A tyrosine at the end of a helix, just where the chain opens into a loop, is the most distinctive residue of the site considered here. It belongs to the target, a bacterial HipA N-terminal subdomain 1 domain-containing protein, and the binder is an antibody Fv of 230 residues. All structures and binding outcomes below are computed estimates, and none has been measured.

Target sequence: MRIGNKLEVIYKGNIKAGELWVDDDGYHFEYDDAFIEDVTTRPISVNMSKTQKSYHSKELFHYFKSILSEGENREQICKALSIDPSDDWSLLALTCQYDTIGAITVKNIEHGTV

Starting design: VH: EVQLLESGGGLVRPGGSLRLSCAASEFTFVLYAMVWVRQAPGKGLEWVSAINAYNLKTYYADSVKSRFTISRDNSKNTLYLQMNSLRAEDTAVYYCARQKGLGSSALDLWGRGTLVTVSS VL: QSVLTQPPSVSAAPGQKVAVSCSGSSSNIGDGTVSWYQQLPGTAPKLLIYDNNKRASGIPDRFSGSKSGTSATLGITGLQTGDEADYYCGTWDYDISRQVFGGGTRLTVL

Computed backbone of the complex, before any changes:
């Protein structure tokens, strides 16, 4: 599987919350229109309110950083996946597809990416 | 072939402790969330606890919270359940299970279980 | 009391079909994805259906799943005596942050 520059953010296993992507300008997150209008869904993070549709940051947003492996566990996972332990994006894209216990997961969007 | 094998069950007095182990083989253990499910004799399935693969966050059923501790040792491909302050209602076959992932909470691999009996 | 409700038993003759229902709430079946498990007598459970309607590897297409609102259904056609088992539905409940199961349905093939 090729890691693209865009991830689909999934709420509660099957509801598209939005898209998260990285480019030369940094990290971007955009809520899906249906999700932001649905009063029954909670924001993906207290710091990423649904009153704002689009977010931009030079650093990976705190919520997504907070769900990544750290320390020895991160090293073991990165070794198993053959990725650089400093590569937050690849780690997010590859590991958050396997771990579905929380309300938010990500899916790698491969179509049209290299 | 992919397998999960539980051990550590047995007979214990109320208030006692046991530690269950689940040995995983033939898959990349570190990448999967792992789960304990129990089944009392003649009863249905009861989810007990889970541990996330990469952030190691733990989750517990209310019935076992504060008494049971789930953990994993990825260097040994082993899942653990430390059970303290055991009660008669904890008597069950305890299954180790692998969560499928890829957006699914389904349990796609199960061990054969280990029996825990809590009795005077 | 299980969080998800299933009938305690269903029965049908060999070659016929049955449906096993599973009722929940918005926080579990409504928001989540449903899985189904078969437990043959004296054995561990086995995954049949995940993501509401997808068959696990090696599961024949006479097993099917569906979800509508806060209810899910396991369908079994072409019943065989080897299908006698307990069947459980399961899903993640996002309000209490745990997996929940139905109480199980005993299938008898007459």

Binder residues always carry VH or VL and are numbered sequentially along each chain, not by an antibody scheme. Residues without a chain label are the target's. Each mutant is made from the running best, at first the starting design, and compared with it.

The first mutant pairs VL D31S in CDR-L1 with VL Y94Q in CDR-L3: predicted binding is down against the running best. One edit removes a negative charge, and the other trades an aromatic ring for an amide. Neither design can be placed reliably on the target, so contacts cannot explain the result, and neither edit can be singled out.

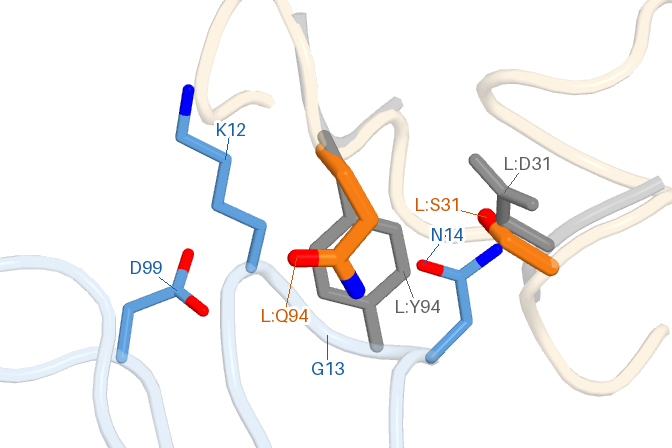
VL D31S and VL Y94Q near target Lys12, Gly13, Asn14 and Asp99, with the old binder laid onto the new pose, old side chains gray, new ones orange and target residues blue. These views use one predicted model apiece and draw its polar contacts as dashes; only those that persist from model to model count as bonds in the text.

Introducing VL Y94S alone is predicted to lower binding. The binding mode is again uncertain before and after. Since this edit stands by itself, it suggests that the large ring supplies something a small hydroxyl side chain cannot.

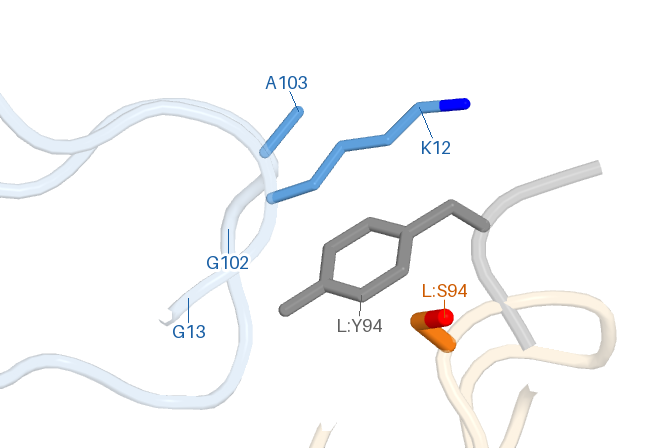
VL Y94S with target Lys12, Gly13, Gly102 and Ala103.

In silico, VH Q99F in CDR-H3 should raise affinity, and it becomes the running best. The complex now has a credible arrangement, with VH Phe99 lying against Ile101 in a target loop. A nonpolar ring plausibly suits that branched hydrocarbon better than a polar amide does, although there is no dependable picture of the glutamine for comparison.

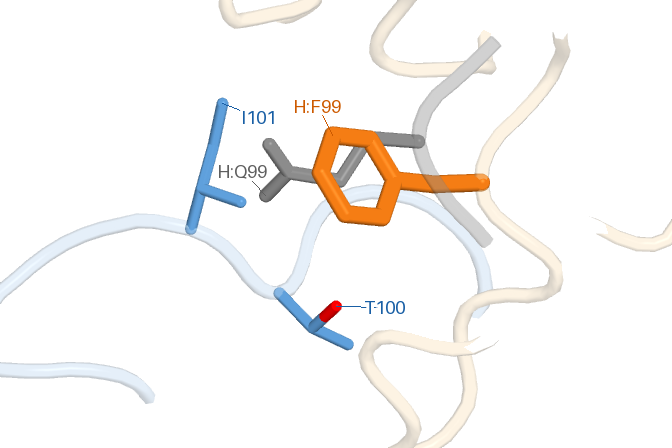
VH Q99F with target Thr100 and Ile101.

The VH Y54A mutant, in CDR-H2, is a better predicted binder than the running best, and the edit is carried forward. The tyrosine rests against Ile67, Thr95 and Asp99, with its backbone hydrogen-bonded to Asn73 and to the backbone of Ser69. Alanine instead touches Ser69 and bonds through its backbone to both Asn73 and Asp99. Elsewhere VH Val30 reaches Ala80 and Leu81, and VH Leu31 reaches Thr95, while VL Asp31 loses a backbone hydrogen bond to Asn14 and VL Asp95 a salt bridge with Lys12. Removing bulk may let the VH loops settle more favorably.

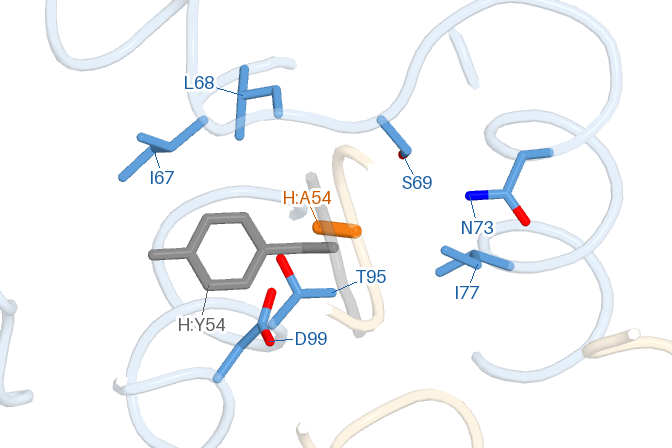
VH Y54A amid target Ile67, Ser69, Asn73, Thr95 and Asp99.

With VH G101I in CDR-H3, computed binding is down against the running best. The glycine only grazes Gln97 and Tyr98, but isoleucine finds no lasting contact, and the packing just gained by VH Val30 and VH Leu31 disappears. The loop may need glycine's small size or its backbone freedom.

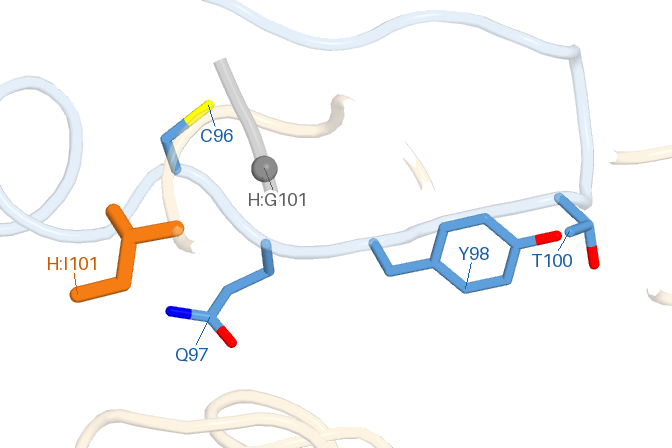
VH G101I with target Cys96, Gln97, Tyr98 and Thr100.

Introducing VH L31S in CDR-H1 is expected to lower binding. Leucine fits against a largely nonpolar patch made of Leu81, Thr95 and Tyr98, whereas serine merely brushes these residues and their neighbors. A new main-chain hydrogen bond between VH Ala33 and Tyr98 apparently does not repay the lost packing.

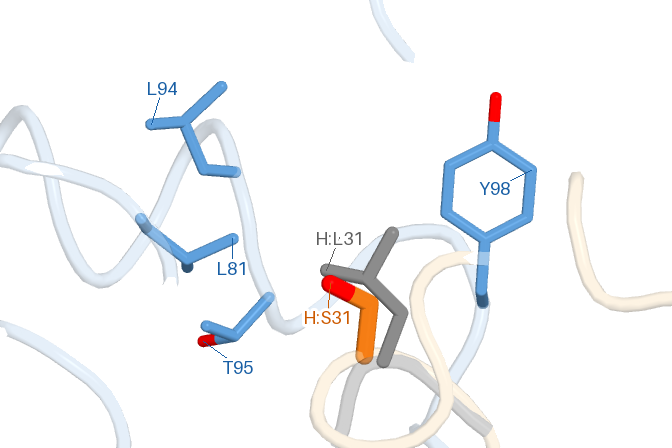
VH L31S facing target Leu81, Leu94, Thr95 and Tyr98.

By computation, VL G32W in CDR-L1 should lower affinity. Glycine has no stable partner on the target, while tryptophan leans on Lys12, so the contacts do not explain the drop. Replacing glycine with so large a residue may strain the loop.

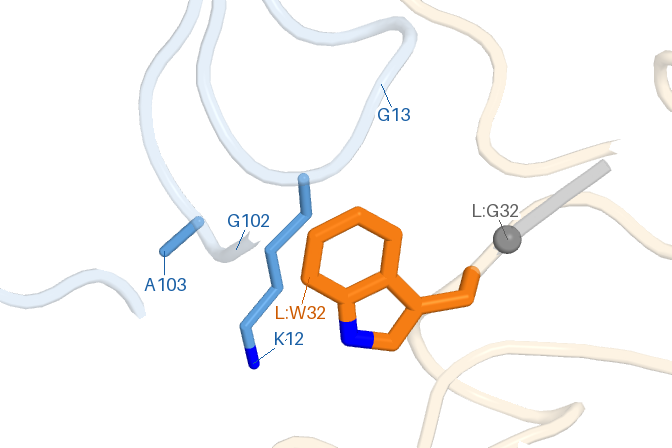
VL G32W with target Lys12, Gly13, Gly102 and Ala103.

The mutant combining VH L31M with VH A50W in CDR-H2 is a far worse predicted binder than the running best. Methionine keeps Leu81 and Tyr98 but gives up Thr95. Tryptophan presses on Ile101, which the alanine it replaces scarcely reaches, and VH Ala33 loses its own contact with that residue. Crowding around Ile101 is a possible cause, but the effects of the two edits cannot be separated.

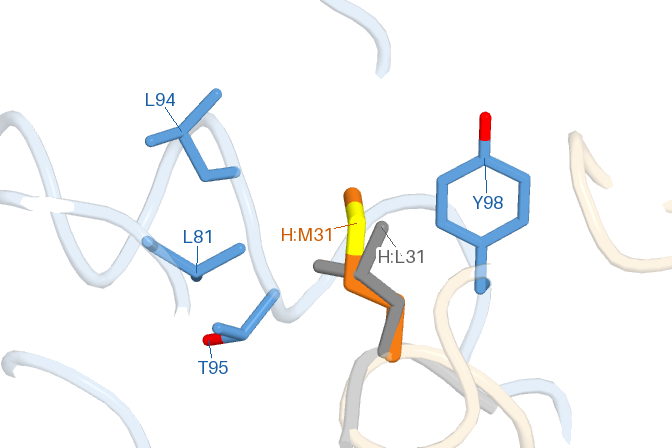
VH L31M with target Leu81, Leu94, Thr95 and Tyr98.

With VH Y32N in CDR-H1, modelled binding is down against the running best. The binder's tyrosine packs against Tyr98, and the shorter asparagine hardly meets it. VH Asn55 gains a backbone hydrogen bond to Asp99, and VL Tyr94 parts from Ala103. The likely lesson is that Tyr98 prefers a broad aromatic neighbor to a small amide.

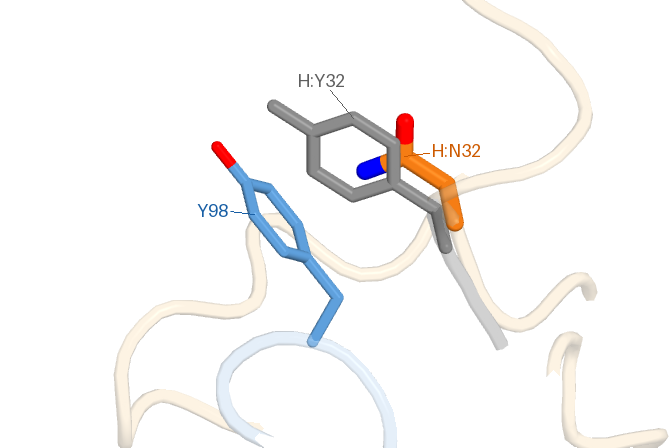
VH Y32N beside target Tyr98.

Introducing VH S105T in CDR-H3 is predicted to raise binding, and this mutant becomes the running best. Serine makes no consistent contact, whereas threonine sits against Thr100, probably helped by its extra methyl group. The backbone of VH Asn55 also bonds to Asp99. The gain comes even though VH Val30 leaves Ala80 and Leu81 and VH Ala33 leaves Ile101, which suggests that those contacts are dispensable.

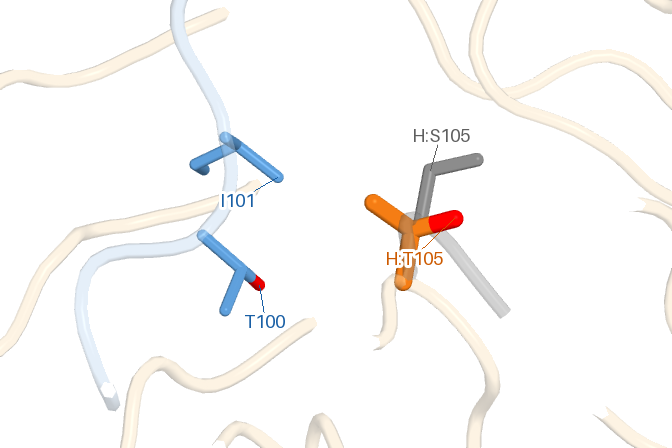
VH S105T with target Thr100 and Ile101.

In silico, VH F99Y together with VL R98E in CDR-L3 should raise affinity, and both edits are kept. Tyrosine covers Ile101 as phenylalanine does, and neither arginine nor glutamate at VL 98 engages the target steadily. The contacts therefore leave the gain unexplained. It could come from the added hydroxyl, the charge reversal or both.

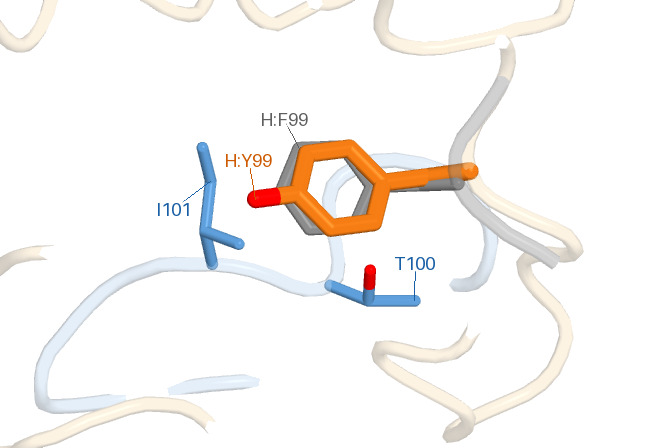
VH F99Y with target Thr100 and Ile101.

The mutant carrying VH N52R and VH A53G, both in CDR-H2, is a worse predicted binder than the running best. Arginine keeps the asparagine's packing against Asp99 and Ile101 and adds a salt bridge with Asp99, while its hydrogen bond goes to the backbone of Asp99 instead of that of Ile101. Glycine retains the alanine's backbone bond to Asn73 but not to Asp99. Backbone bonds from VH Asn55 to Asp99 and from VH Gly103 to Gln97 also vanish. Whichever edit is responsible, a salt bridge seems a poor exchange for this network.

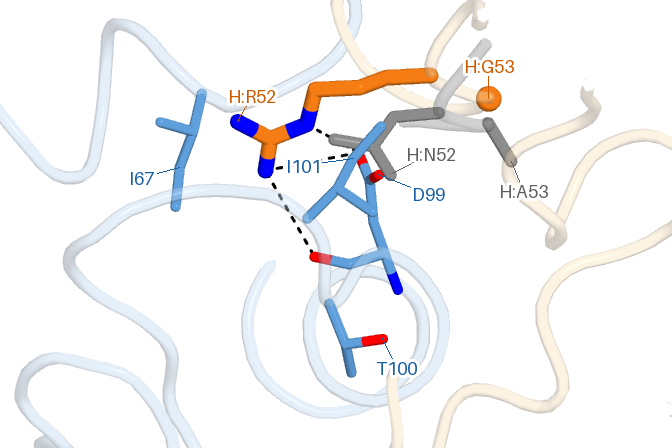
VH N52R and VH A53G with target Ile67, Asp99, Thr100 and Ile101.

With VH L31N, predicted binding is sharply down against the running best. Leucine here lies against Thr95 and Tyr98, while the mutant has no trustworthy placement from which to read contacts. Asparagine is close to leucine in size but polar. Taken with the serine result, this points to a need for nonpolar surface at this position.

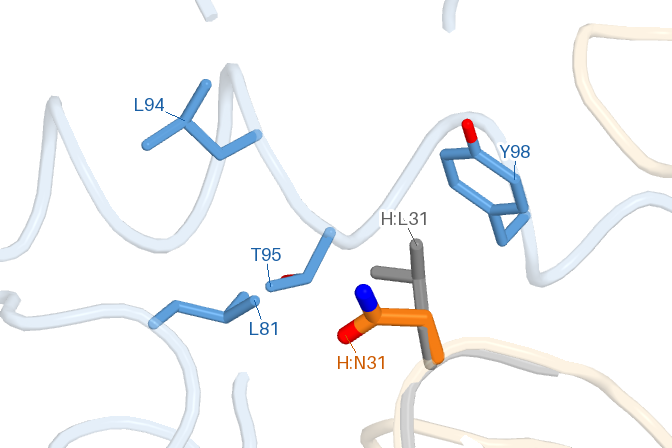
VH L31N, laid onto the earlier design's pose, with target Leu81, Leu94, Thr95 and Tyr98.

Introducing VH L102F in CDR-H3 along with VL Y94Q is expected to lower binding. Phenylalanine preserves the leucine's packing against Gln97 and Tyr98 and its main-chain bond to Gln97, and also reaches Met1, but neighboring VH Gly103 loses its bond to Gln97. In VL, the tyrosine covers Lys12 and Gly13, whereas glutamine touches only Lys12 and bonds to its backbone. Either edit could be at fault, though every mutant lacking VL Tyr94 has fared worse.

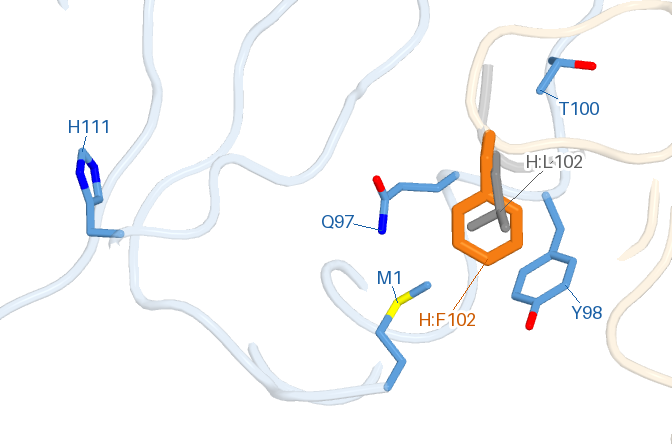
VH L102F with target Met1, Gln97, Tyr98, Thr100 and His111.

By computation, VH G101I, now made on the current running best, should lower affinity greatly. Glycine skims Gln97, Tyr98 and Thr100, and this time isoleucine does pack against Tyr98. However, VH Leu102 loses Tyr98, VH Leu31 loses Thr95, and VH Gly103 loses its main-chain bond to Gln97. In both backgrounds, a branched side chain here appears to unseat other parts of the interface.

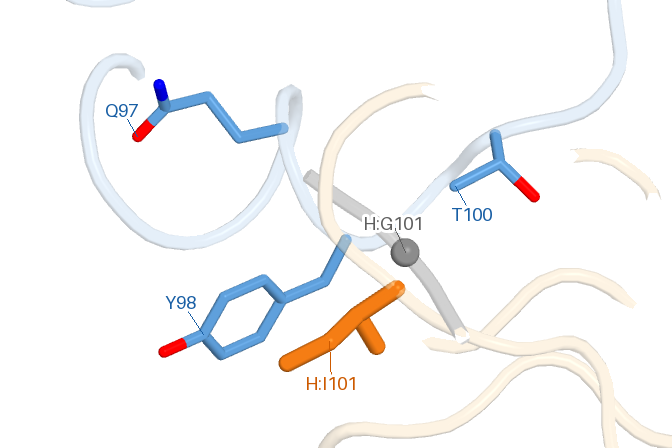
VH G101I with target Gln97, Tyr98 and Thr100.

The VH K100R mutant, in CDR-H3, is predicted to be about as good a binder as the running best, which stays unchanged. Lysine and arginine are both long and positive, and each makes only glancing contact with Tyr98, so the target probably sees little difference.

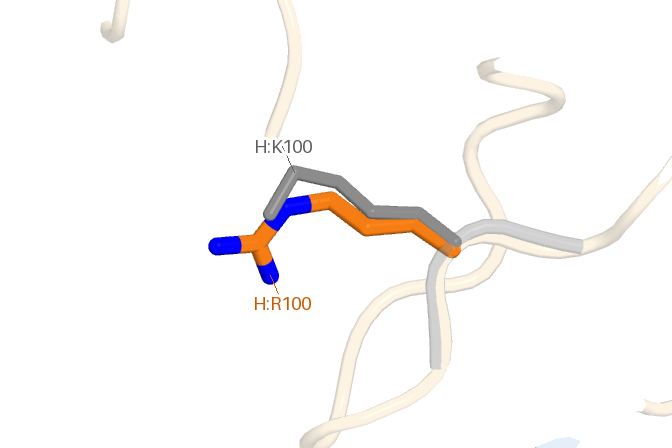
VH K100R, with no target residue close enough to be drawn.

The best design overall is the one reached with VH F99Y and VL R98E. Relative to the start it carries VH Y54A, VH Q99Y, VH S105T and VL R98E. Its predicted binding is far better than the starting design's, and its interface is modelled with confidence.

Final design: VH: EVQLLESGGGLVRPGGSLRLSCAASEFTFVLYAMVWVRQAPGKGLEWVSAINAANLKTYYADSVKSRFTISRDNSKNTLYLQMNSLRAEDTAVYYCARYKGLGSTALDLWGRGTLVTVSS VL: QSVLTQPPSVSAAPGQKVAVSCSGSSSNIGDGTVSWYQQLPGTAPKLLIYDNNKRASGIPDRFSGSKSGTSATLGITGLQTGDEADYYCGTWDYDISEQVFGGGTRLTVL

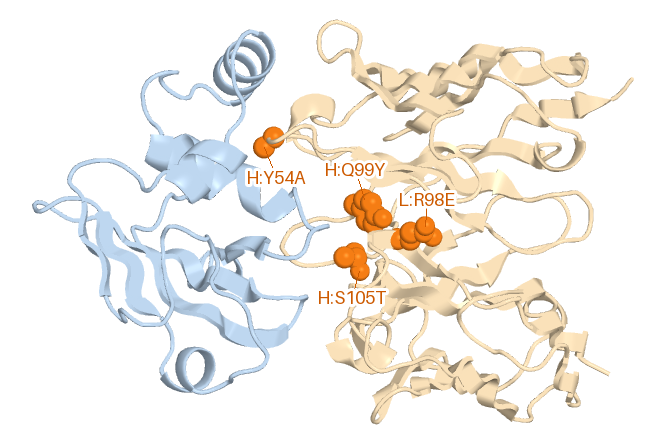
The whole final complex, with the target pale blue, the binder pale orange and the side chains that differ from the start as orange spheres.

The predictions favor a binder that surrounds the target stretch from Gln97 to Ile101. Around Tyr98 they favor nonpolar and aromatic side chains, supplied by VH Leu31, VH Tyr32 and VH Leu102. Against Ile101 they favor an aromatic ring at VH 99, which the final model accompanies with VH Asn52 and the untested VH Tyr59 and VL Trp92. Threonine at VH 105 suits Thr100, and tyrosine at VL 94 suits Lys12 and Gly13.

The modelled polar contacts come largely from the binder's backbone, and they appear to go with small residues. VH Ala53 and VH Ala54 present their main chain to Asn73 and Asp99, and glycine at VH 101 seems to help VH Leu102 and VH Gly103 lie along Gln97. The predictions disfavor small polar side chains at VH 31, VH 32 and VL 94, bulk at VH 54, VH 101 and VL 32, and new side-chain contacts gained at the cost of the backbone hydrogen bonds to Gln97 and Asp99.